Mutating a minibinder against a cupin domain protein

The target is a cupin type-1 domain-containing protein from Aurantimonadaceae.

Target sequence: MEVETHLFPARDDIPNSSLPLLVLCEAVGAEDATASAMTERFLDHGWQGCWTYTVFDYWHYHADGHEVLGCVGGEAEIGFGGPGGITARMRPGDVVVIPAGVGHRRLSEPPDFAVVGAYPPGQSGTILRAGDRDSADAQKQIAALALPPRDPVTGAQPGCLAAWHG

Starting minibinder: RKYRPYELFSMNPKLKGAAEDLMRKYPEIEELQYLLSEENEEEYSFEEIRSVLKKAGVKRADLLVNALESLVQ

Here is the predicted structure of the unmutated complex.
């Protein structure tokens, strides 16, 4: 499994992060990429607060938590890093680890697209849009967040999170 | 079993966000606005919630109800 990384500077009142977005294509075999199996996988690796839903179709970010998403249904194009960032297609079994602050949105309209989301211990995914918070205050909250201790896919320390530990 | 929808959707930030998104996207659908409002103290089954969502034309109604069911299991 190869890990792609992407760094995004602050832009358009989206703080983004000094930590890279981690893209893990085919992290889980598509046959095992069900909502229940993906949820169990993230929980087993110390992530918590799991949900299954879509990615919203507007730019948003979280200042109170880092986030993992695992695709468990359909396909969609997802934007990362705000306008001018990157687009990545997510298919069942693909996983992304999104640093707090990194803007994301769904760019396509597939009716069956679904992801499981989860957060590190004590963190959450409060929905913020550009302009909802003072950017400097959001950056302070983001900088204070603990790094997740374990790779959400493998449970390794650091596993895919090596890029976050320098 | 029956649940107050505002409290149910508020159990998870993602689902609270989903409720807010639906209220913004369907501002003229009074039954949906009431369903999701903090003022609504009535309790609903998951099937009753699904019915209101489908009547309003919410395309991902089943995905959303399944997500809510997962919160209480």
């Amino acid at each position: 499994m190869e890990v792609e990384t992407h760094l995004f500077p602050a832009r358009d009142d989206i703080p983004n992060s000094s930590l890279p977005l981690l893209v893990l294509c085919e992290a889980v075999g598509a046959e095992d990429a069900t909502a229940s199996a993906m949820t169990e996988r993230f929980l087993d690796h110390g992530w918590q607060g799991c949900w299954t839903y879509t990615v919203f179709d507007y730019w948003h970010y979280h200042a109170d938590g880092h986030e993992v998403l695992g695709c468990v249904g359909g396909e969609a194009e997802i934007g990362f890093g705000g306008p001018g960032g990157i687009t990545a297609r997510m298919r069942p079994g693909d996983v992304v680890v999104i640093p707090a602050g990194v803007g994301h949105r769904r760019l396509s309209e597939p009716p069956d697209f679904a992801v499981v989301g989860a957060y590190p211990p004590g963190q959450s995914g409060t929905i913020l849009r550009a302009g909802d918070r003072d950017s400097a205050d959001a950056q302070k909250q983001i900088a204070a967040l603990a790094l997740p201790p374990r790779d959400p896919v493998t449970g390794a320390q650091p596993g895919c999170l090596a890029a976050w530990h320098g | 079993r029956k649940y107050r929808p505002y409290e149910l959707f508020s159990m998870n930030p993602k689902l609270k966000g989903a409720a807010e998104d639906l209220m913004r996207k369907y501002p003229e659908i009074e039954e949906l606005q009431y369903l999701l409002s903090e003022e609504n103290e009535e309790e609903y089954s998951f099937e009753e919630i699904r019915s209101v969502l489908k009547k309003a034309g919410v395309k991902r109604a089943d995905l959303l109800v399944n997500a809510l069911e997962s919160l209480v299991q």

All structures and binding effects here are computed predictions, so experiments might show something different.

Step 1. The predicted consequence of D21H with K25A is greatly weakened binding. Both positions are on binder helix 2, where D21 lies against target F56, close to the like charge of target D57, and K25 forms a salt bridge with that same aspartate. The variant cannot be placed reliably on the target. Losing the salt bridge is a plausible cause, but the two mutations cannot be separated, and the starting design remains the parent sequence.

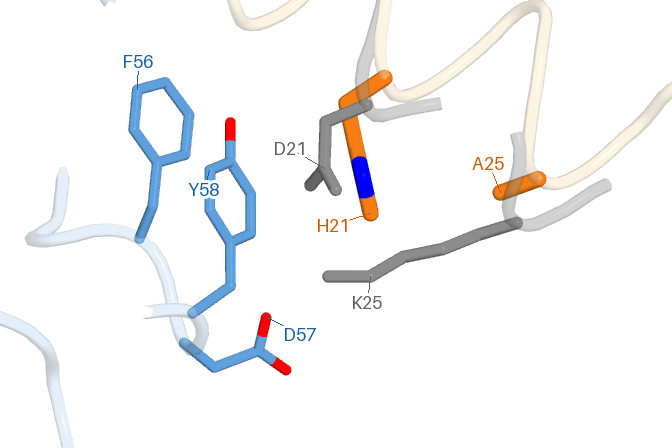
D21H and K25A near target F56, D57 and Y58, with old side chains in gray, new ones in orange and target residues in blue. Throughout, dashed lines are the polar contacts of just the one model drawn; the discussion ignores those that don't recur across predictions.

Step 2. Modelled binding after R24Q is on par with that of the parent sequence. Glutamine removes a positive charge from helix 2 near target R129, which it only grazes, while binder K14 loses its hydrogen bond to the backbone of target T54. These effects may cancel, or both may be small. The mutation is not kept.

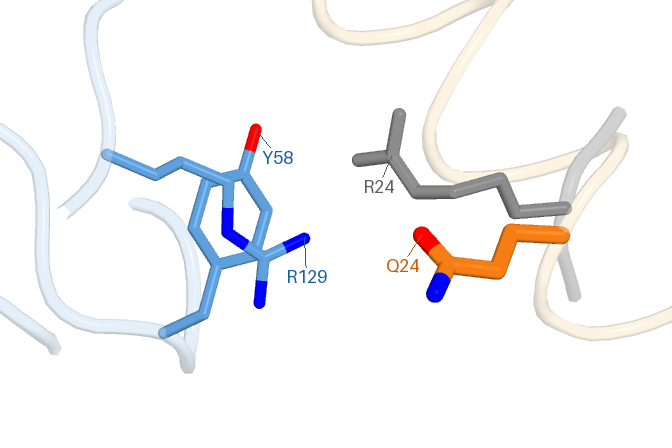
R24Q beside target Y58 and R129.

Step 3. Binding after N12D and R24H is predicted to be much weaker. Binder N12, in a loop, rests on target W51, whereas neither new residue holds a steady contact, and the bond from binder K14 to target T54 goes too. An aspartate may be harder to desolvate against an indole than a neutral amide is, though H24 could share the blame.

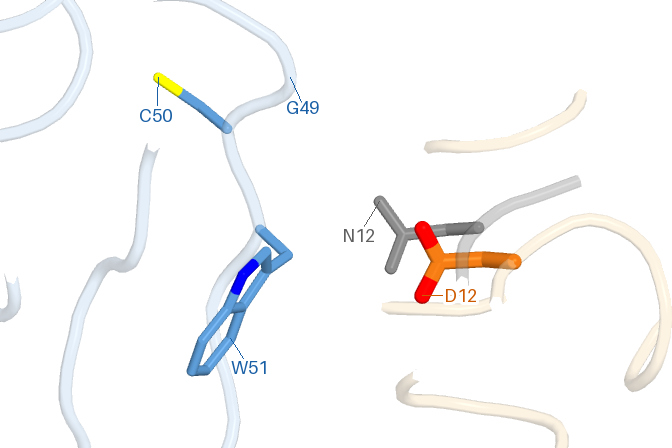
N12D beside target G49, C50 and W51.

Step 4. A18R results in sharply weakened binding in the prediction. The alanine methyl on helix 2 fits against target Y53 and F56, and with arginine no credible complex emerges. The likely reason is that the helix approaches these rings too closely to admit a long, charged side chain.

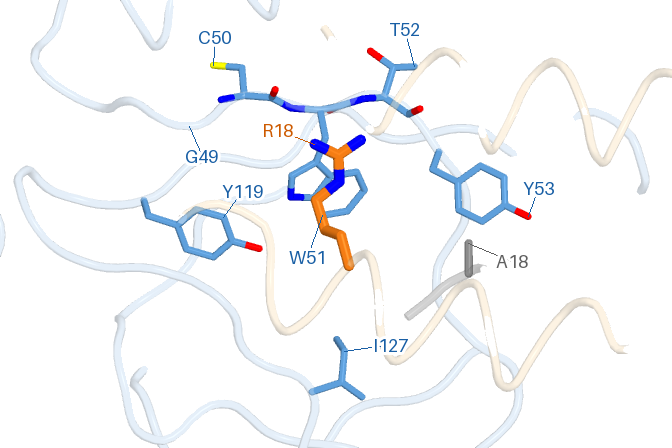
A18R, with the variant laid onto the earlier design's pose, near target W51, Y53, Y119 and I127.

Step 5. With K14F, computed binding is worse than that of the parent sequence. The lysine, on helix 2, lies along target W51 and F56 and donates a hydrogen bond to the target's T54 backbone. Phenylalanine keeps both ring contacts and adds target Y53 and I127, but its side chain has no donor. The extra nonpolar contact apparently does not make up for what lysine offers.

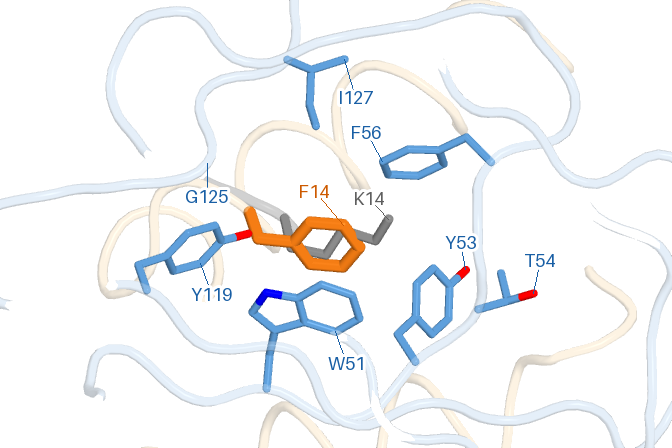
K14F among target W51, Y53, T54, F56 and I127.

Step 6. Binding after R24A and R60E is expected to be weaker. In its loop, binder R60 touches target T54 and P111 and hydrogen bonds to the target backbone at P110 and P111, despite the nearby positive charge of target R106. E60 retains only the P111 contact, and A24 has no stable partner. Binder L63 gains contact with target T54, but binder K14 loses its bond there. The lost hydrogen bonds may outweigh any relief of repulsion.

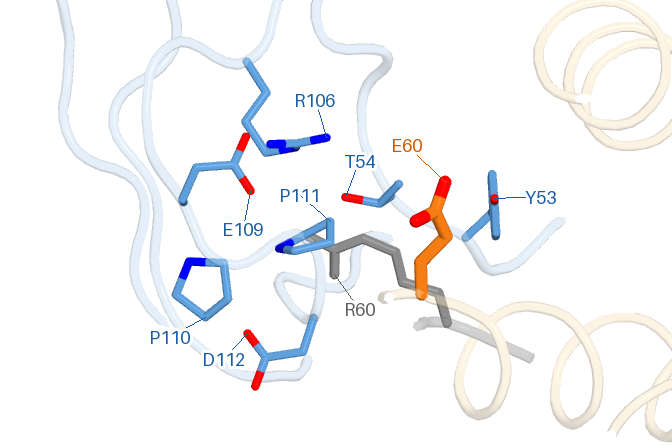
R60E near target T54, R106, P110 and P111.

Step 7. The modelled consequence of R60W is roughly preserved binding. Tryptophan gives up the arginine's contacts and settles against target Y53, forming a hydrogen bond with it. Binder K14 again loses its bond to target T54, and binder K25 comes near the like charge of target R106. The arginine's backbone bonds thus seem replaceable, but the parent sequence stays as it is.

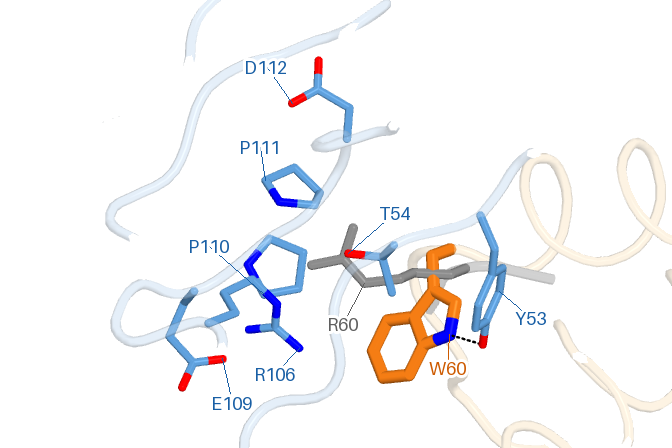
R60W near target Y53, T54, R106 and P111.

Step 8. Predicted binding after L64W is far worse than that of the parent sequence. Both side chains reach target Y53 from binder helix 5, but with tryptophan, binder L63 leaves target A114 and binder K14 loses its bond to target T54. This suggests that the bulky indole pries the neighbouring surfaces apart.

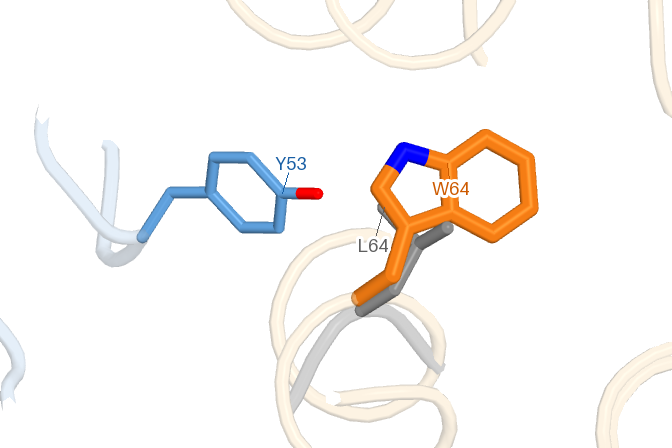
L64W beside target Y53.

Step 9. Binding after P13A and R60E is predicted to be stronger. Early in helix 2, alanine only brushes the target loop from G125 to I127, much as proline does. E60 gives up the arginine's backbone bonds, removes its repulsion with target R106 and now leans on target Y53. Binder K59 picks up target P111, binder L63 gains target T54, and the K14 hydrogen bond survives. Since R60E also appears in the unfavorable pair of step 6, the accompanying mutation seems to matter, and neither change can be credited alone. Both enter the parent sequence.

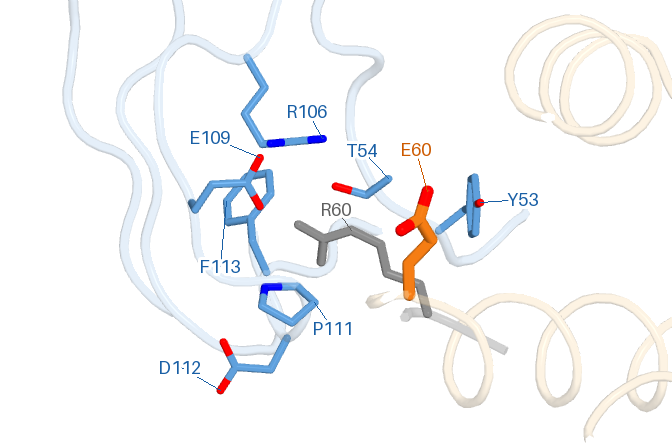
R60E near target Y53, T54, R106 and P111.

Step 10. Together, K14W and A18V lead to greatly weakened binding in the model. In the parent sequence, K14 meets target W51, Y53 and F56 and bonds to target T54, while A18 shares the last two rings. The variant finds no dependable binding position. Enlarging two residues a helical turn apart probably overfills this aromatic patch.

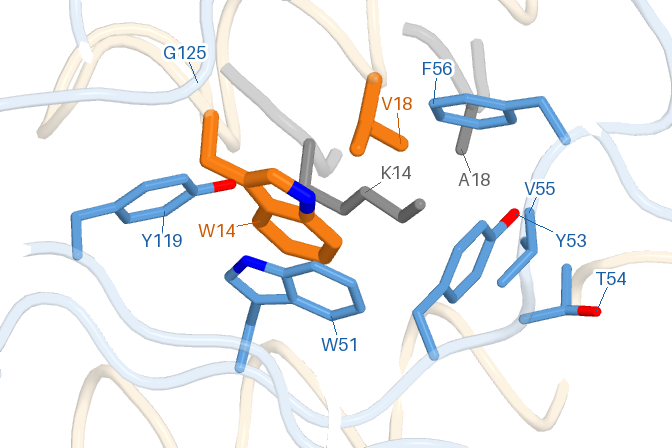
K14W and A18V among target W51, Y53, T54 and F56.

Step 11. With A18N and E60N, computed binding falls far below that of the parent sequence. Both original residues touch target Y53, and A18 also touches target F56. The variant's placement is too uncertain to read new contacts. I suspect that a larger, polar amide suits the alanine's site poorly, but E60N may contribute.

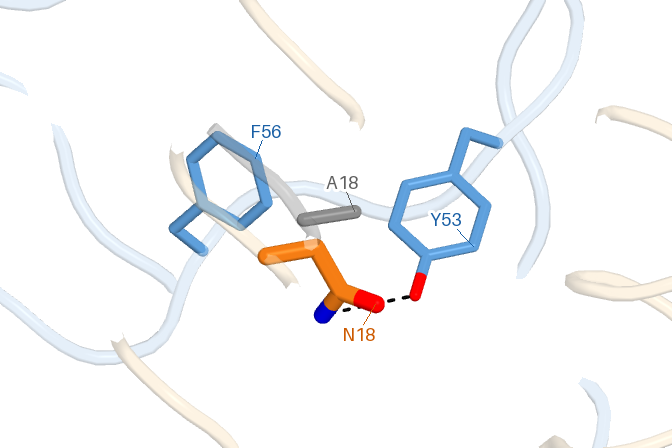
A18N beside target Y53 and F56.

Step 12. Predicted binding after S45T is about the same. Neither serine nor threonine at this binder loop position makes lasting contact with the target, so the added methyl presumably has little to act on. The mutation is not carried forward.

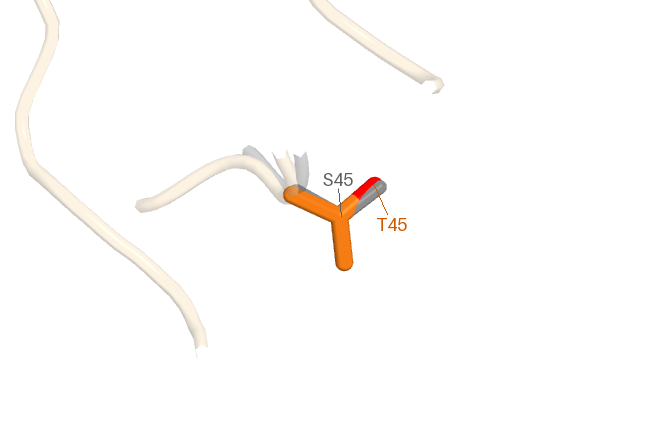
S45T, with no target residue close enough to be drawn.

Step 13. The computed consequence of L64M is severely weakened binding. Methionine still reaches target Y53, but binder E60 leaves that ring, binder D21 leaves target F56, and binder K14 loses its bond to target T54. Taken with L64W, this implies that hydrophobicity alone is insufficient here, and that leucine's compact, branched shape helps seat the interface.

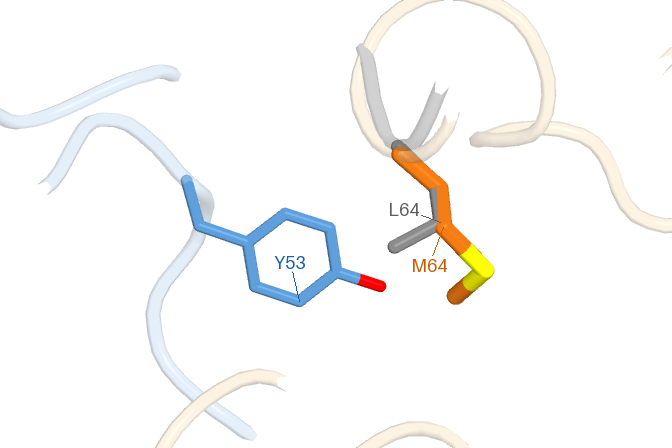
L64M beside target Y53.

Step 14. Binding after K25R is modelled as far worse than that of the parent sequence. Although the charge is conserved, arginine fails to keep the salt bridge to target D57 and finds no other steady partner. Binder E60 and L63 also lose target Y53 and A114, respectively. The ion pair appears to depend on lysine's reach and geometry.

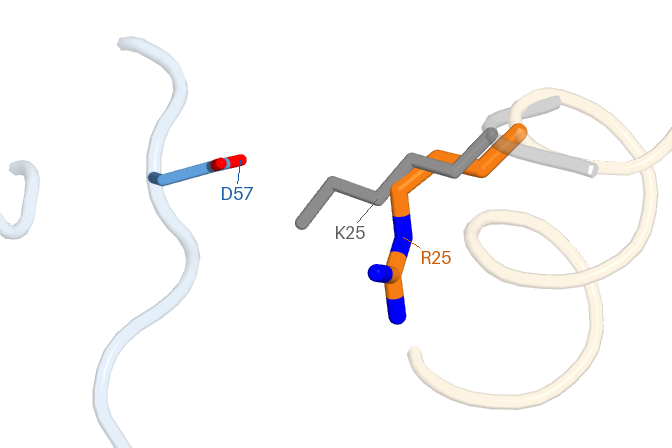
K25R beside target D57.

Step 15. Binding after K14H is expected to be stronger. Histidine keeps the lysine's contacts with target W51, Y53 and F56, along with the hydrogen bond to the target's T54 backbone. Around it, binder N12 and L15 gain contact with target W51 and Y53, respectively. Phenylalanine in step 5 offers only a ring, whereas imidazole is both a compact ring and a donor, which probably explains the difference. H14 joins the parent sequence.

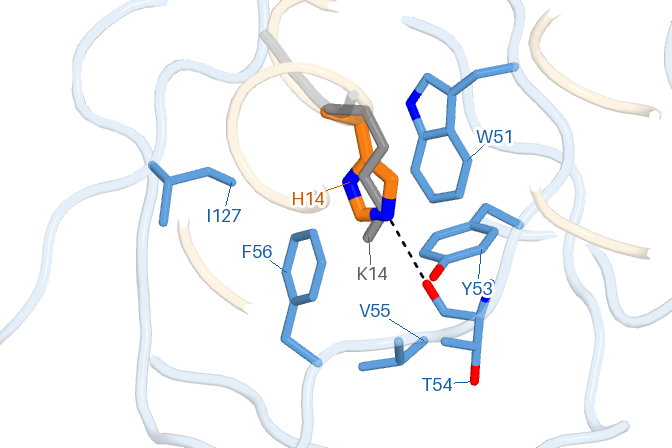
K14H among target W51, Y53, T54 and F56.

Step 16. N12Y with A18L has the predicted effect of greatly weakening binding. Binder N12 sits against target W51 and binder A18 against target Y53 and F56, and with both enlarged there is no trustworthy model of the complex. Crowding at position 18 would fit the earlier steps, though the tyrosine is never tested alone.

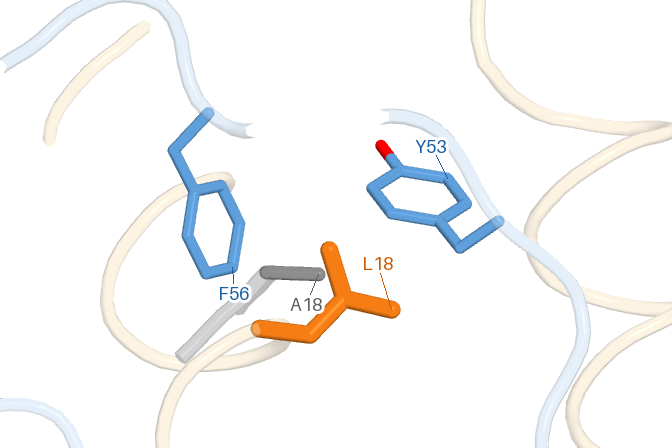
A18L beside target Y53 and F56.

Step 17. After I49M, modelled binding is far poorer than that of the parent sequence. Neither residue, on binder helix 4, engages the target steadily. Even so, binder H14 loses its bond to target T54, and binder E60 and L63 come away from target Y53 and A114. Direct contacts at position 49 do not explain this; altered packing within the binder might.

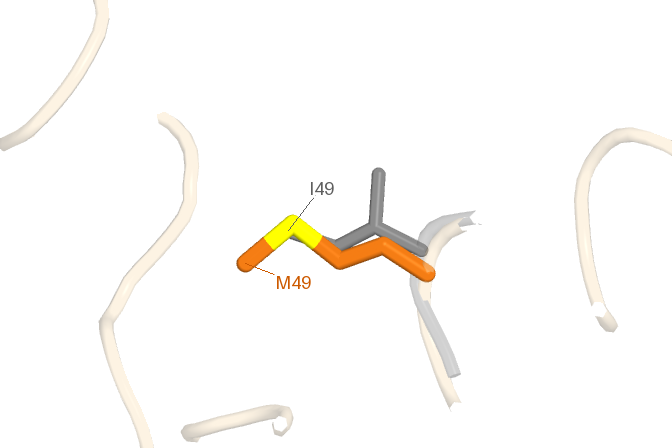
I49M, with the old binder laid onto the new pose and no target residue close enough to be drawn.

Step 18. Binding after A18V alone is predicted to be much weaker. Valine still touches target Y53 and F56, and binder D21 even gains a salt bridge to target R129. However, binder N12 leaves target W51, and binder H14 loses both target Y53 and its bond to target T54. This is the clearest sign of a size limit at position 18, since two extra methyl groups seem enough to unseat the neighbours.

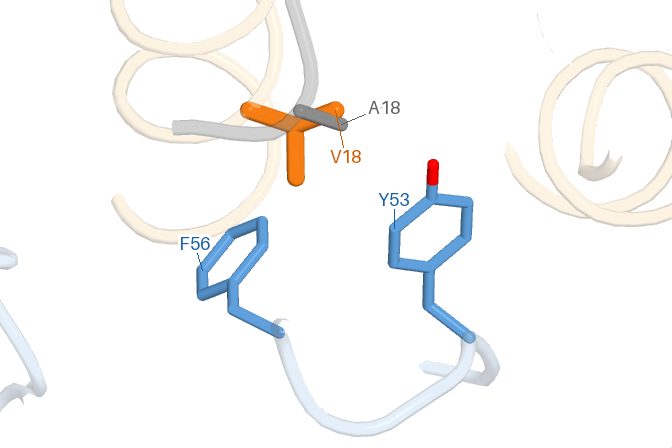
A18V beside target Y53 and F56.

Step 19. The expected consequence of A13F is weakened binding. Alanine only skims the target loop from S124 to I127, while phenylalanine makes fuller contact with target Y119, S124 and G125. Next door, binder N12 loses target W51, so the new surface may come at the cost of a more useful fit. The mutation is dropped.

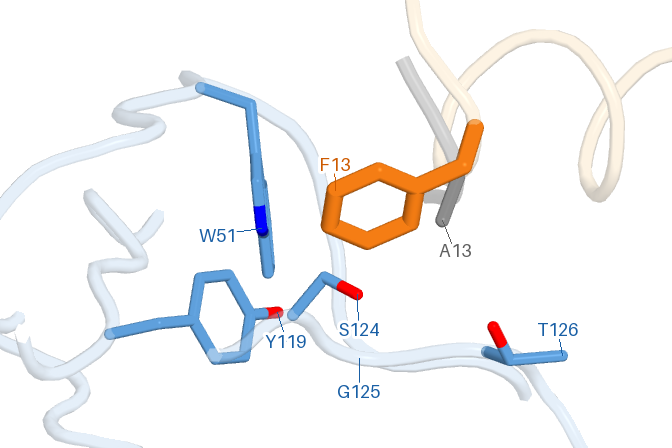
A13F near target W51, Y119, S124 and G125.

The best design is the one from step 15, which carries P13A, K14H and R60E. It is predicted to bind far better than the starting design, and its interface is modelled with confidence.

Final sequence: RKYRPYELFSMNAHLKGAAEDLMRKYPEIEELQYLLSEENEEEYSFEEIRSVLKKAGVKEADLLVNALESLVQ

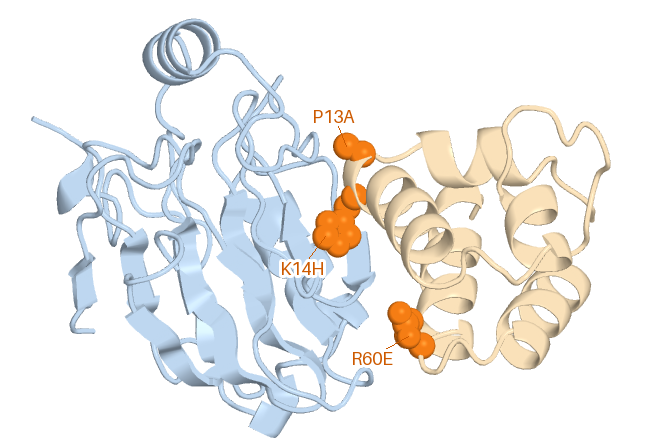
The final complex, with the target in pale blue, the binder in pale orange and the side chains changed by P13A, K14H and R60E as orange spheres.

The predictions favor a binder that fits closely against the target's aromatic W51, Y53 and F56. On binder helix 2, position 14 does best with histidine, which meets all three rings and hydrogen bonds to the target's T54 backbone. Position 18 calls for the small methyl of alanine, as every variant with something larger fares far worse. Binder N12, L15 and D21 complete the contacts around the rings, and lysine at position 25 supplies the salt bridge to target D57.

On binder helix 5, L63 and L64 cover target Y53, with leucine preferred at 64 over methionine or tryptophan. Binder position 60 is more permissive, and glutamate there is favored in combination with alanine at 13. The changes to avoid are added bulk at binder positions 13, 18 and 64, a ring without a donor at 14, and the seemingly conservative K25R and I49M. Extra contacts bring no predicted gain here when they disturb the fit around the target's aromatic patch.